# Mutations at the interface of a nanobody and a DUF2969 protein

The starting design is a 116-residue nanobody modelled against a DUF2969 domain-containing protein from Carnobacteriaceae. All structures and binding effects described here, however plausible, are computed rather than measured.

Target sequence: MSKRNKKSEVMIKETNRNSEDFTELELFVGNEKIGTIQQEKEQAITTINKNGNQAKAKNIDEAINNLIMDYNLHYM

Starting binder: QLQLVESGGGLVQAGGSMRLSCAASGSIEGYLMGWHRQAPGKQRELVAAIPVRRTFYDDSVKGRFTISRDNTKNTVYLQMNSLKVEDTAVYYCARLASVYGDWDYWGQGTQVTVSS

The predicted pose of the binder on its target:
């Protein structure tokens, strides 16, 4: 039985699909991906939660908050 | 415990430039780092964020501010150009690390005052 370290800690990774006109970030709690953030150019930011549901966010702070809140509500 | 210390603030005339630094007491690699600011009587707002190498900016500072990081020095920077009086605020460096809150380590802040 492994000790659960950093369960409350969020880490972020850029995927290899990042380019000048496209941003893609993945959010993790431990080794578990809790969601994805995408932005094409300067358009609205799209969040994709753990279940694949999409939503829009006005900025990166809102996007991260939306994914964190979704994670807390569904996966505690 | 991670500590963040901001520096580089001060008084500057509108149109001028200023560079802020945020020194971390430990590794920041893998964590989203950001600069926030709080003007008198207003709520703290995110100004710029740097998840890894990608950067995000509030609309009010796009084209004028540049966030960067040096993970080998555990330092985050904010280059501020074309400063305006409305940029006057205490600027805070922060790290996102907790599912209980977006930002869980904060510096004590550095004052930036832009005079007309």
């Amino acid at each position: 039985m492994s000790k659960r370290n950093k369960k409350s800690e969020v880490m972020i990774k850029e995927t290899n699909r990042n380019s000048e006109d496209f941003t893609e970030l993945e959010l993790f709690v431990g080794n578990e991906k809790i969601g994805t953030i995408q932005q094409e150019k300067e358009q609205a930011i799209t969040t994709i939660n753990k279940n694949g549901n999409q939503a829009k966010a006005k900025n990166i702070d809102e996007a991260i908050n939306n994914l964190i809140m979704d994670y807390n509500l569904h996966y505690m | 415990q991670l500590q963040l210390v901001e520096s580089g603030g001060g008084l500057v005339q509108a149109g001028g430039s200023m560079r802020l630094s945020c020194a971390a007491s430990g590794s920041i690699e893998g964590y989203l780092m950001g600069w926030h600011r709080q003007a008198p009587g207003k709520q703290r707002e995110l100004v710029a964020a740097i998840p890894v190498r990608r950067t995000f900016y509030d609309d009010s500072v796009k084209g004028r501010f540049t966030i960067s990081r040096d993970n080998t020095k555990n330092t985050v920077y904010l280059q501020m150009n074309s400063l305006k009086v409305e940029d006057t605020a205490v600027y805070y460096c922060a790290r996102l690390a907790s599912v209980y809150g977006d930002w869980d380590y904060w510096g004590q802040g550095t004052q930036v005052t832009v005079s007309s």

Residues are numbered sequentially along each chain, not by an antibody scheme. The binder's CDR1, CDR2 and CDR3 loops follow a target strand, with Ala97, Gly30, Arg53 and Arg54 making backbone hydrogen bonds along the stretch from target Val10 to Glu14. Binder Leu32, Pro51 and Phe56 cover a hydrophobic patch formed by target Ile12, Leu25, Ile45, Ile60 and Ile64. Binder Arg95, Arg53 and Lys62 form salt bridges with target Glu9, Glu14 and Glu42, respectively.

Each candidate is built on the current lead, the best design so far, and its mutations are kept only if it ranks higher.

## V52R and R53Y

Introducing V52R and R53Y into CDR2 decreases predicted affinity. In the lead, Val52 rests against target Ile12, Lys13 and Glu14, and Arg53 pairs with Glu14. The candidate has no reliable pose, so crowding by the longer side chain at 52 is only a possibility.

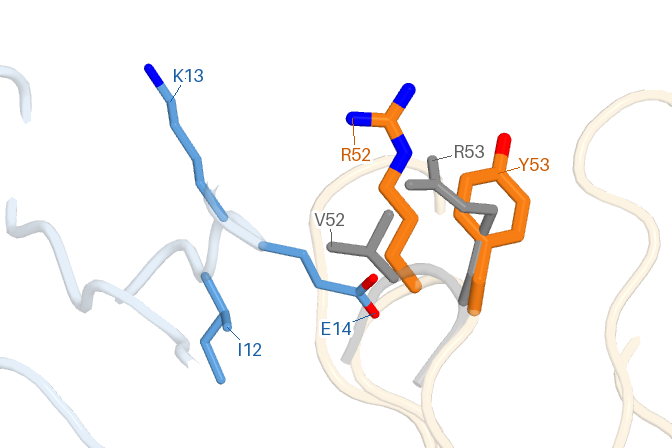
V52R and R53Y beside target Ile12, Lys13 and Glu14, with old side chains gray, new ones orange and target residues blue. These views use one predicted model apiece and draw its polar contacts as dashes; some don't hold up in repeat predictions, and the text doesn't count them.

## Y31N and R95P

With Y31N and R95P, the binder is predicted to rank far below the current lead. Tyr31 in CDR1 hydrogen-bonds to target Glu9 and lies against Met11, while Arg95 in CDR3 offsets the charge of Glu9. Replacing both plausibly strips support from this acidic site, although the new geometry is uncertain.

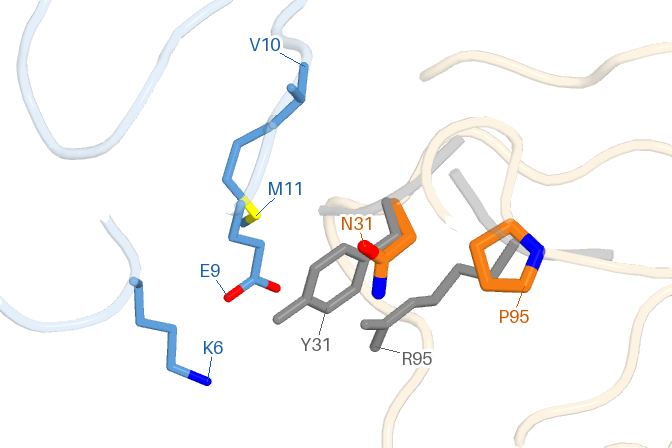
Y31N and R95P overlaid on the earlier pose, near target Glu9 and Met11.

## A97N, V99S and D102G

The CDR3 mutations A97N, V99S and D102G leave predicted affinity about as it is. Asn97 touches target Glu9 but lacks alanine's backbone bond to Val10, and binder Arg95 loses its salt bridge. In apparent compensation, Ser99 adds a hydrogen bond to target Ser8, Gly102 bonds to target Asn65, and binder Asp104 pairs with target Lys7.

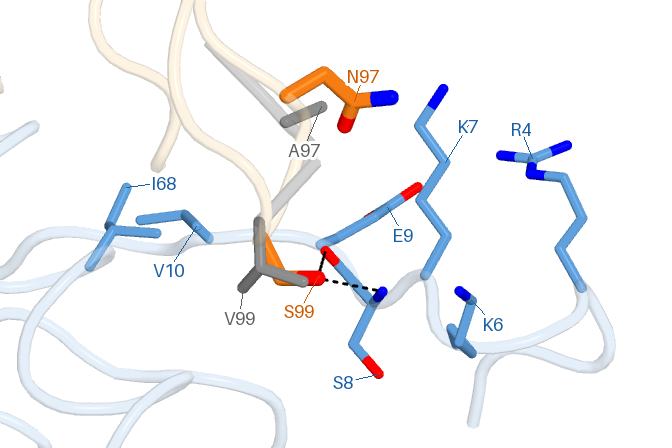
V99S and A97N near target Lys7, Ser8, Glu9 and Val10.

## A49V, V52Y and Y100P

The computed binding outcome for A49V, V52Y and Y100P is a loss. In the lead, Ala49 only grazes target Ile60, Val52 lies on the target strand, and Tyr100 has no lasting contact. Tyrosine may be too bulky at 52, but the candidate cannot be placed well enough to tell.

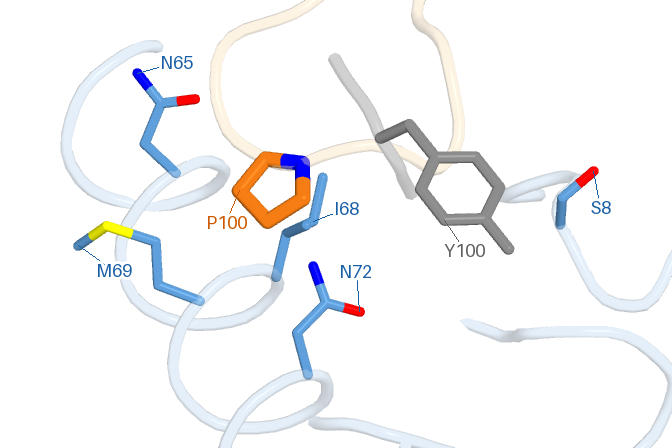
Y100P overlaid on the earlier pose, near target Asn65, Ile68 and Asn72.

## R53G and Y100D

Computed against the current lead, R53G with Y100D is strongly positive for binding, and both are carried forward. Gly53 keeps the backbone hydrogen bond to target Glu14 but gives up the salt bridge. Asp100 in CDR3 merely brushes Ile68 and Asn72 on the target helix. These contacts do not explain so large a gain.

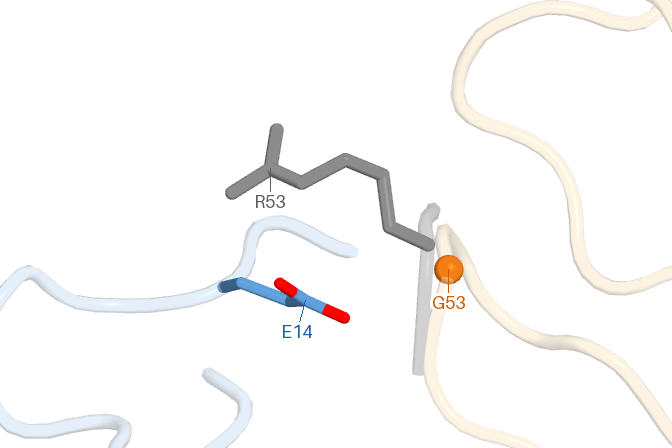
R53G beside target Glu14.

## G30D and A97G

The predicted affinity of the G30D and A97G candidate sinks below that of the current lead. Gly97 keeps its backbone bond to target Val10 but no longer touches Glu9. In CDR1, Asp30 lacks the backbone bond that glycine makes to target Ile12. A looser hold on the strand may account for the drop, though neither mutation can be blamed alone.

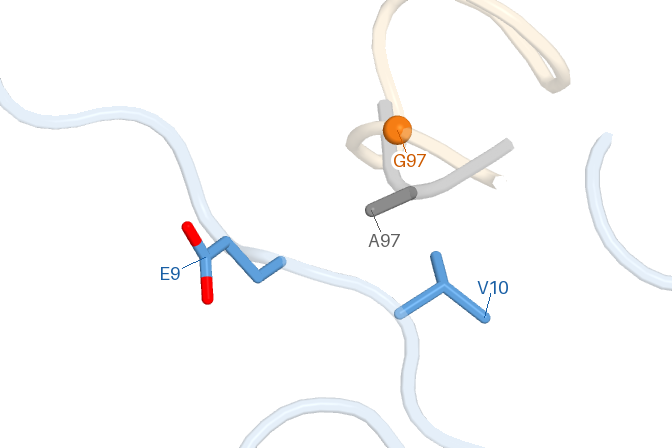
A97G beside target Glu9 and Val10.

## E29Y, R54Q and Y105N

Introducing E29Y, R54Q and Y105N sharply decreases predicted affinity. Binder Glu29 and Tyr105 have little or no target contact, whereas Arg54 in CDR2 hydrogen-bonds to target Thr23 and the backbone of Ser19 and Phe22. A shorter, neutral glutamine may be unable to span that network, though no dependable pose confirms this.

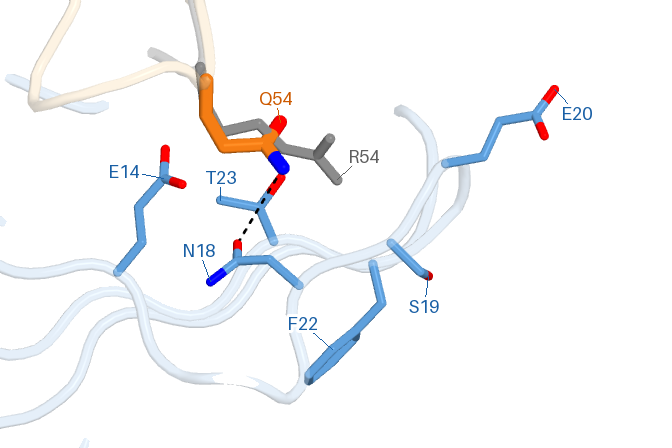
R54Q among target Glu14, Ser19, Phe22 and Thr23.

## V52K and R95E

With V52K and R95E, the binder is expected to rank far below the current lead. Lysine replaces a compact valine on the target strand, and glutamate reverses the charge that pairs with target Glu9. Crowding and repulsion are both plausible, but the binding mode is unresolved.

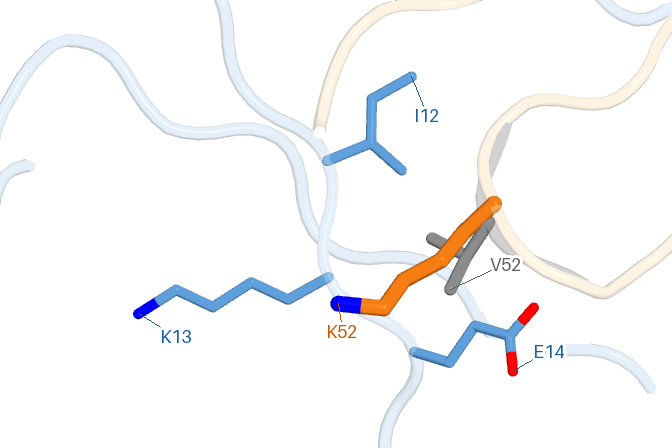
V52K beside target Ile12, Lys13 and Glu14.

## P51V, V52S, G53R and A97D

Together, P51V, V52S, G53R and A97D leave modelled affinity roughly unchanged. Val51 retains contact with target Ile12 and Leu25 but not Ile60. Ser52 hydrogen-bonds to target Glu14, which also forms salt bridges with binder Arg53 and Arg54. These gains may be cancelled at target Glu9, which now faces the like charge of binder Asp97 and loses its bridge to Arg95.

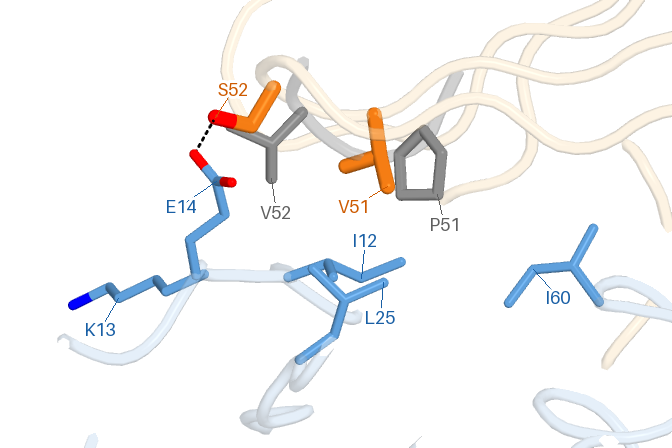
P51V and V52S near target Ile12, Glu14, Leu25 and Ile60.

## L96F, A97K and D100G

The predicted binding outcome for L96F, A97K and D100G is a large loss. In the lead, Leu96 and Asp100 lightly touch the target helix, while Ala97 sits against target Glu9 and bonds to Val10. Lysine might seem suited to the nearby acid, but the candidate yields no trustworthy pose and the cause remains open.

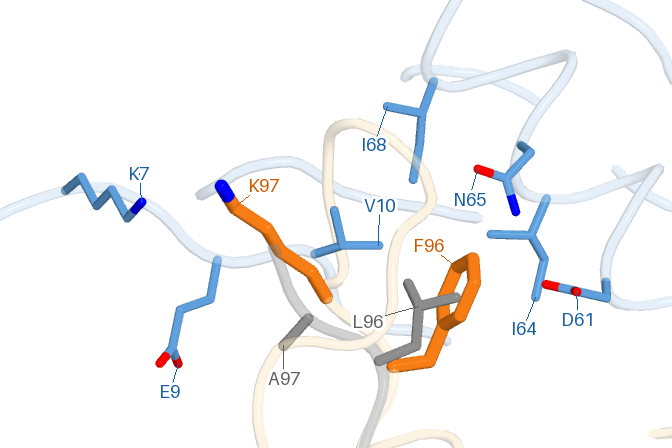
L96F and A97K overlaid on the earlier pose, near target Glu9, Val10, Asp61 and Ile64.

## E29M, G30Y, R54Q and Y105F

Computed against the current lead, the set E29M, G30Y, R54Q and Y105F is strongly negative for binding. It alters Gly30, which bonds to target Ile12, and again removes the arginine that reaches target Ser19, Phe22 and Thr23. The new contacts are uncertain. A second large loss involving R54Q casts suspicion on that mutation without isolating it.

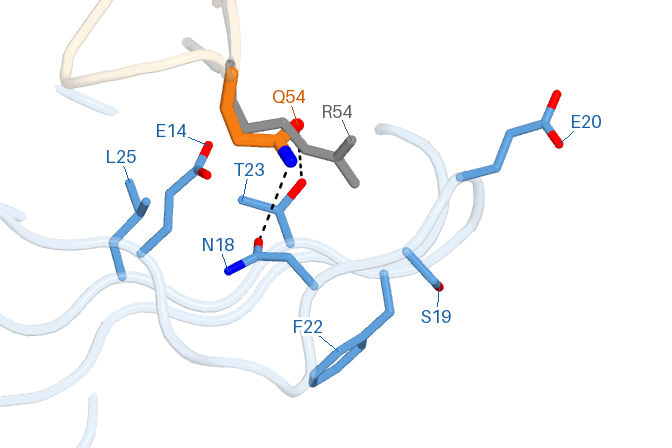
R54Q near target Asn18, Ser19, Phe22, Thr23 and Leu25.

## P51A, V52G, D102P and W103Y

The predicted affinity of the P51A, V52G, D102P and W103Y candidate rises above that of the current lead, and all four mutations are kept. Ala51 and Gly52 give up some strand packing, and Pro102 only skims the target helix. Tyr103 hydrogen-bonds to target Asp61, which the lead's tryptophan scarcely reaches. Binder His36 also bonds to Asp61, and binder Leu32 settles against target Ile12 and Ile60. Better seating on the helix may outweigh the lost packing.

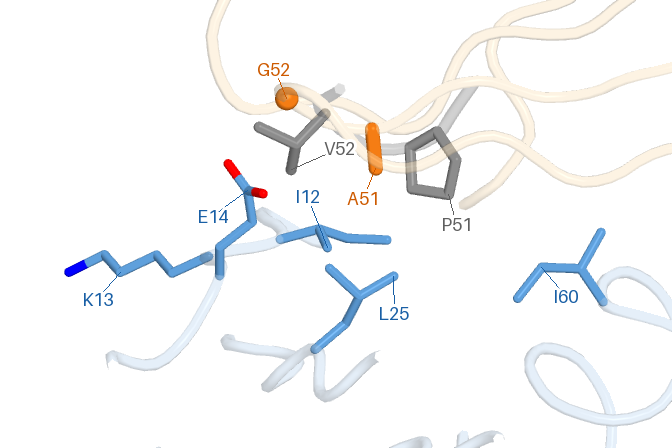
P51A and V52G near target Ile12, Glu14, Leu25 and Ile60.

## G30D, L96R and A97S

Introducing G30D, L96R and A97S increases predicted affinity, and this candidate becomes the lead. Where Leu96 hardly meets target Ile64, Arg96 lies along it, forms a salt bridge with Asp61 and hydrogen-bonds to Asn65. Arginine's long stem and charged tip suit this mixed helical surface. Ser97 makes a backbone bond to target Val10. Asp30 this time preserves the bond to target Ile12 and contacts Met11 and Lys13, suggesting that its effect depends on context.

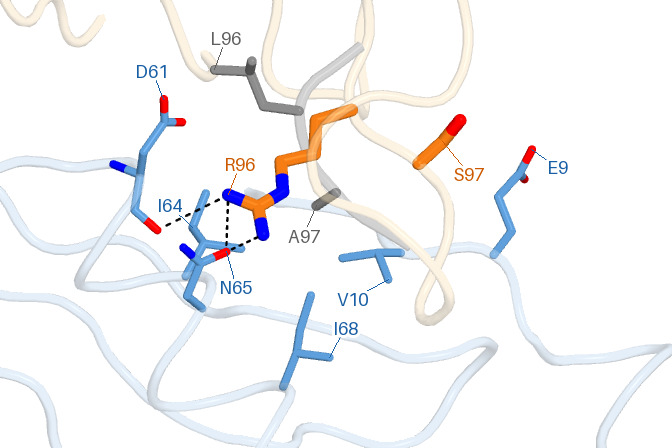
L96R and A97S near target Val10, Asp61, Ile64 and Asn65.

## L32V, G52N, F56M and S98I

With L32V, G52N, F56M and S98I, the binder is predicted to rank far below the current lead. Gly52 and Ser98 are peripheral, but Leu32 covers target Ile60 and Ile64, and Phe56 covers target Leu25, Ile45 and Ile60. A shorter branch and a missing aromatic ring could loosen this hydrophobic fit, although the candidate's pose is too uncertain to show it.

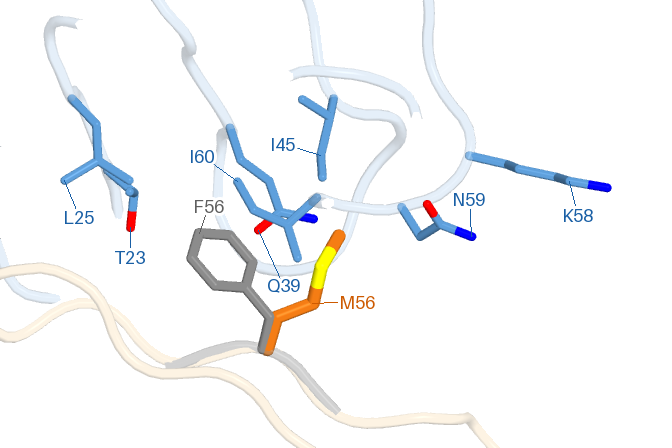
F56M overlaid on the earlier pose, near target Leu25, Ile45 and Ile60.

## L32D, S98W and Y103H

The mutations L32D, S98W and Y103H greatly weaken predicted affinity. Asp32 loses contact with target Ile60 and brings a negative charge close to Asp61. His103 drops tyrosine's hydrogen bond to that same acid. Trp98 gains packing against target Lys7 and Glu9, apparently too little to offset the disruption at the helix.

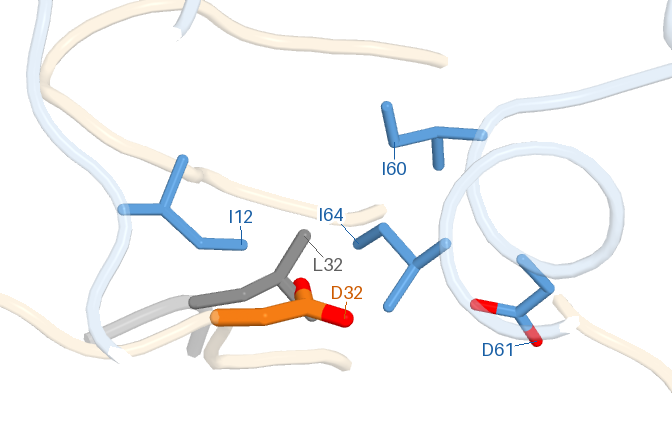
L32D among target Ile12, Ile60, Asp61 and Ile64.

## G53R, R96S and S97G

The computed binding outcome for G53R, R96S and S97G is about even, so the lead stands. Arg53 and Gly97 preserve the backbone bonds to target Glu14 and Val10. Ser96 loses arginine's hold on the helix, but binder framework residues His36 and Leu46 engage target Asp61 and may compensate.

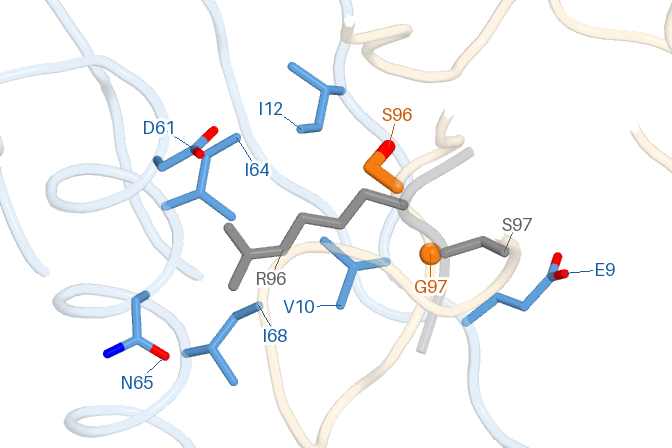
R96S and S97G near target Val10, Asp61, Ile64 and Asn65.

## Y31G, G52L and S97Y

The predicted affinity of the Y31G, G52L and S97Y candidate falls far below that of the current lead. Leu52 adds strand packing and Tyr97 hydrogen-bonds to target Glu9, but Gly31 loses tyrosine's contacts with target Glu9 and Met11. Binder Asp30 also releases target Ile12 and Lys13, and binder Leu32 leaves target Ile64, suggesting that CDR1 loosens as a whole.

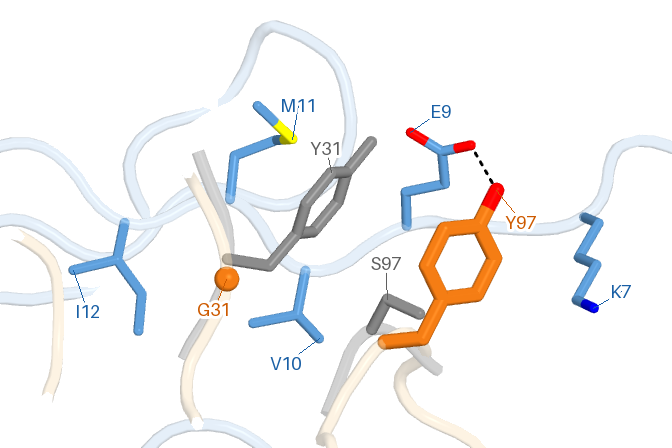
S97Y and Y31G near target Glu9, Val10, Met11 and Ile12.

## The resulting design and the target's preferences

The best design overall is the lead formed by adding G30D, L96R and A97S. It also carries P51A, V52G, R53G, Y100D, D102P and W103Y. Its interface is confidently modelled, and its predicted binding is far better than that of the starting design.

Final binder: QLQLVESGGGLVQAGGSMRLSCAASGSIEDYLMGWHRQAPGKQRELVAAIAGGRTFYDDSVKGRFTISRDNTKNTVYLQMNSLKVEDTAVYYCARRSSVDGPYDYWGQGTQVTVSS

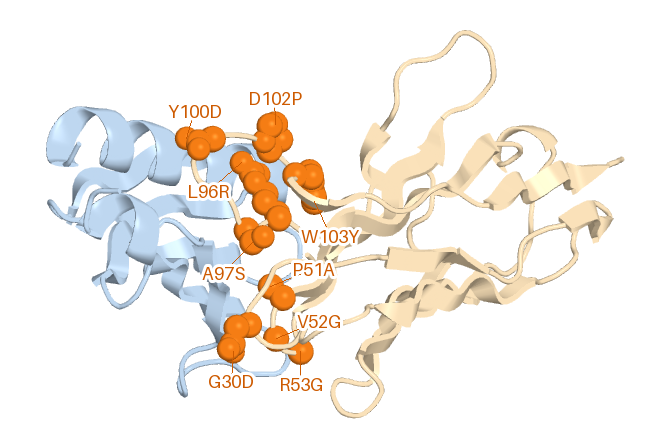
The final complex, with the target pale blue, the binder pale orange and side chains that differ from the start as orange spheres.

The predictions favor a binder that follows the target strand, with backbone hydrogen bonds from positions 97, 30 and 53 to target Val10, Ile12 and Glu14. Because every candidate combines mutations, the side-chain preferences are inferences. The interface appears to rest on an aromatic Tyr31 over target Glu9 and Met11, hydrophobic Leu32 and Phe56 around target Ile60, and a long hydrogen-bond donor, Arg54, reaching target Ser19, Phe22 and Thr23. Keeping binder Arg95 is also favored, although its salt bridge can lapse without a net loss.

On the helix, target Asp61 is best met by donors or positive charge, as with binder Tyr103 and Arg96, though framework contacts may substitute for the arginine. Binder Asp100 accompanies the largest gain and is worth retaining despite its unexplained role.

The predictions disfavor acidic residues at binder positions 32 and 95, which face target acids, and shorter side chains at 31, 32 and 54. Binder position 52 is best kept small: glycine, serine and valine are tolerated, while every candidate with another residue there ranks lower.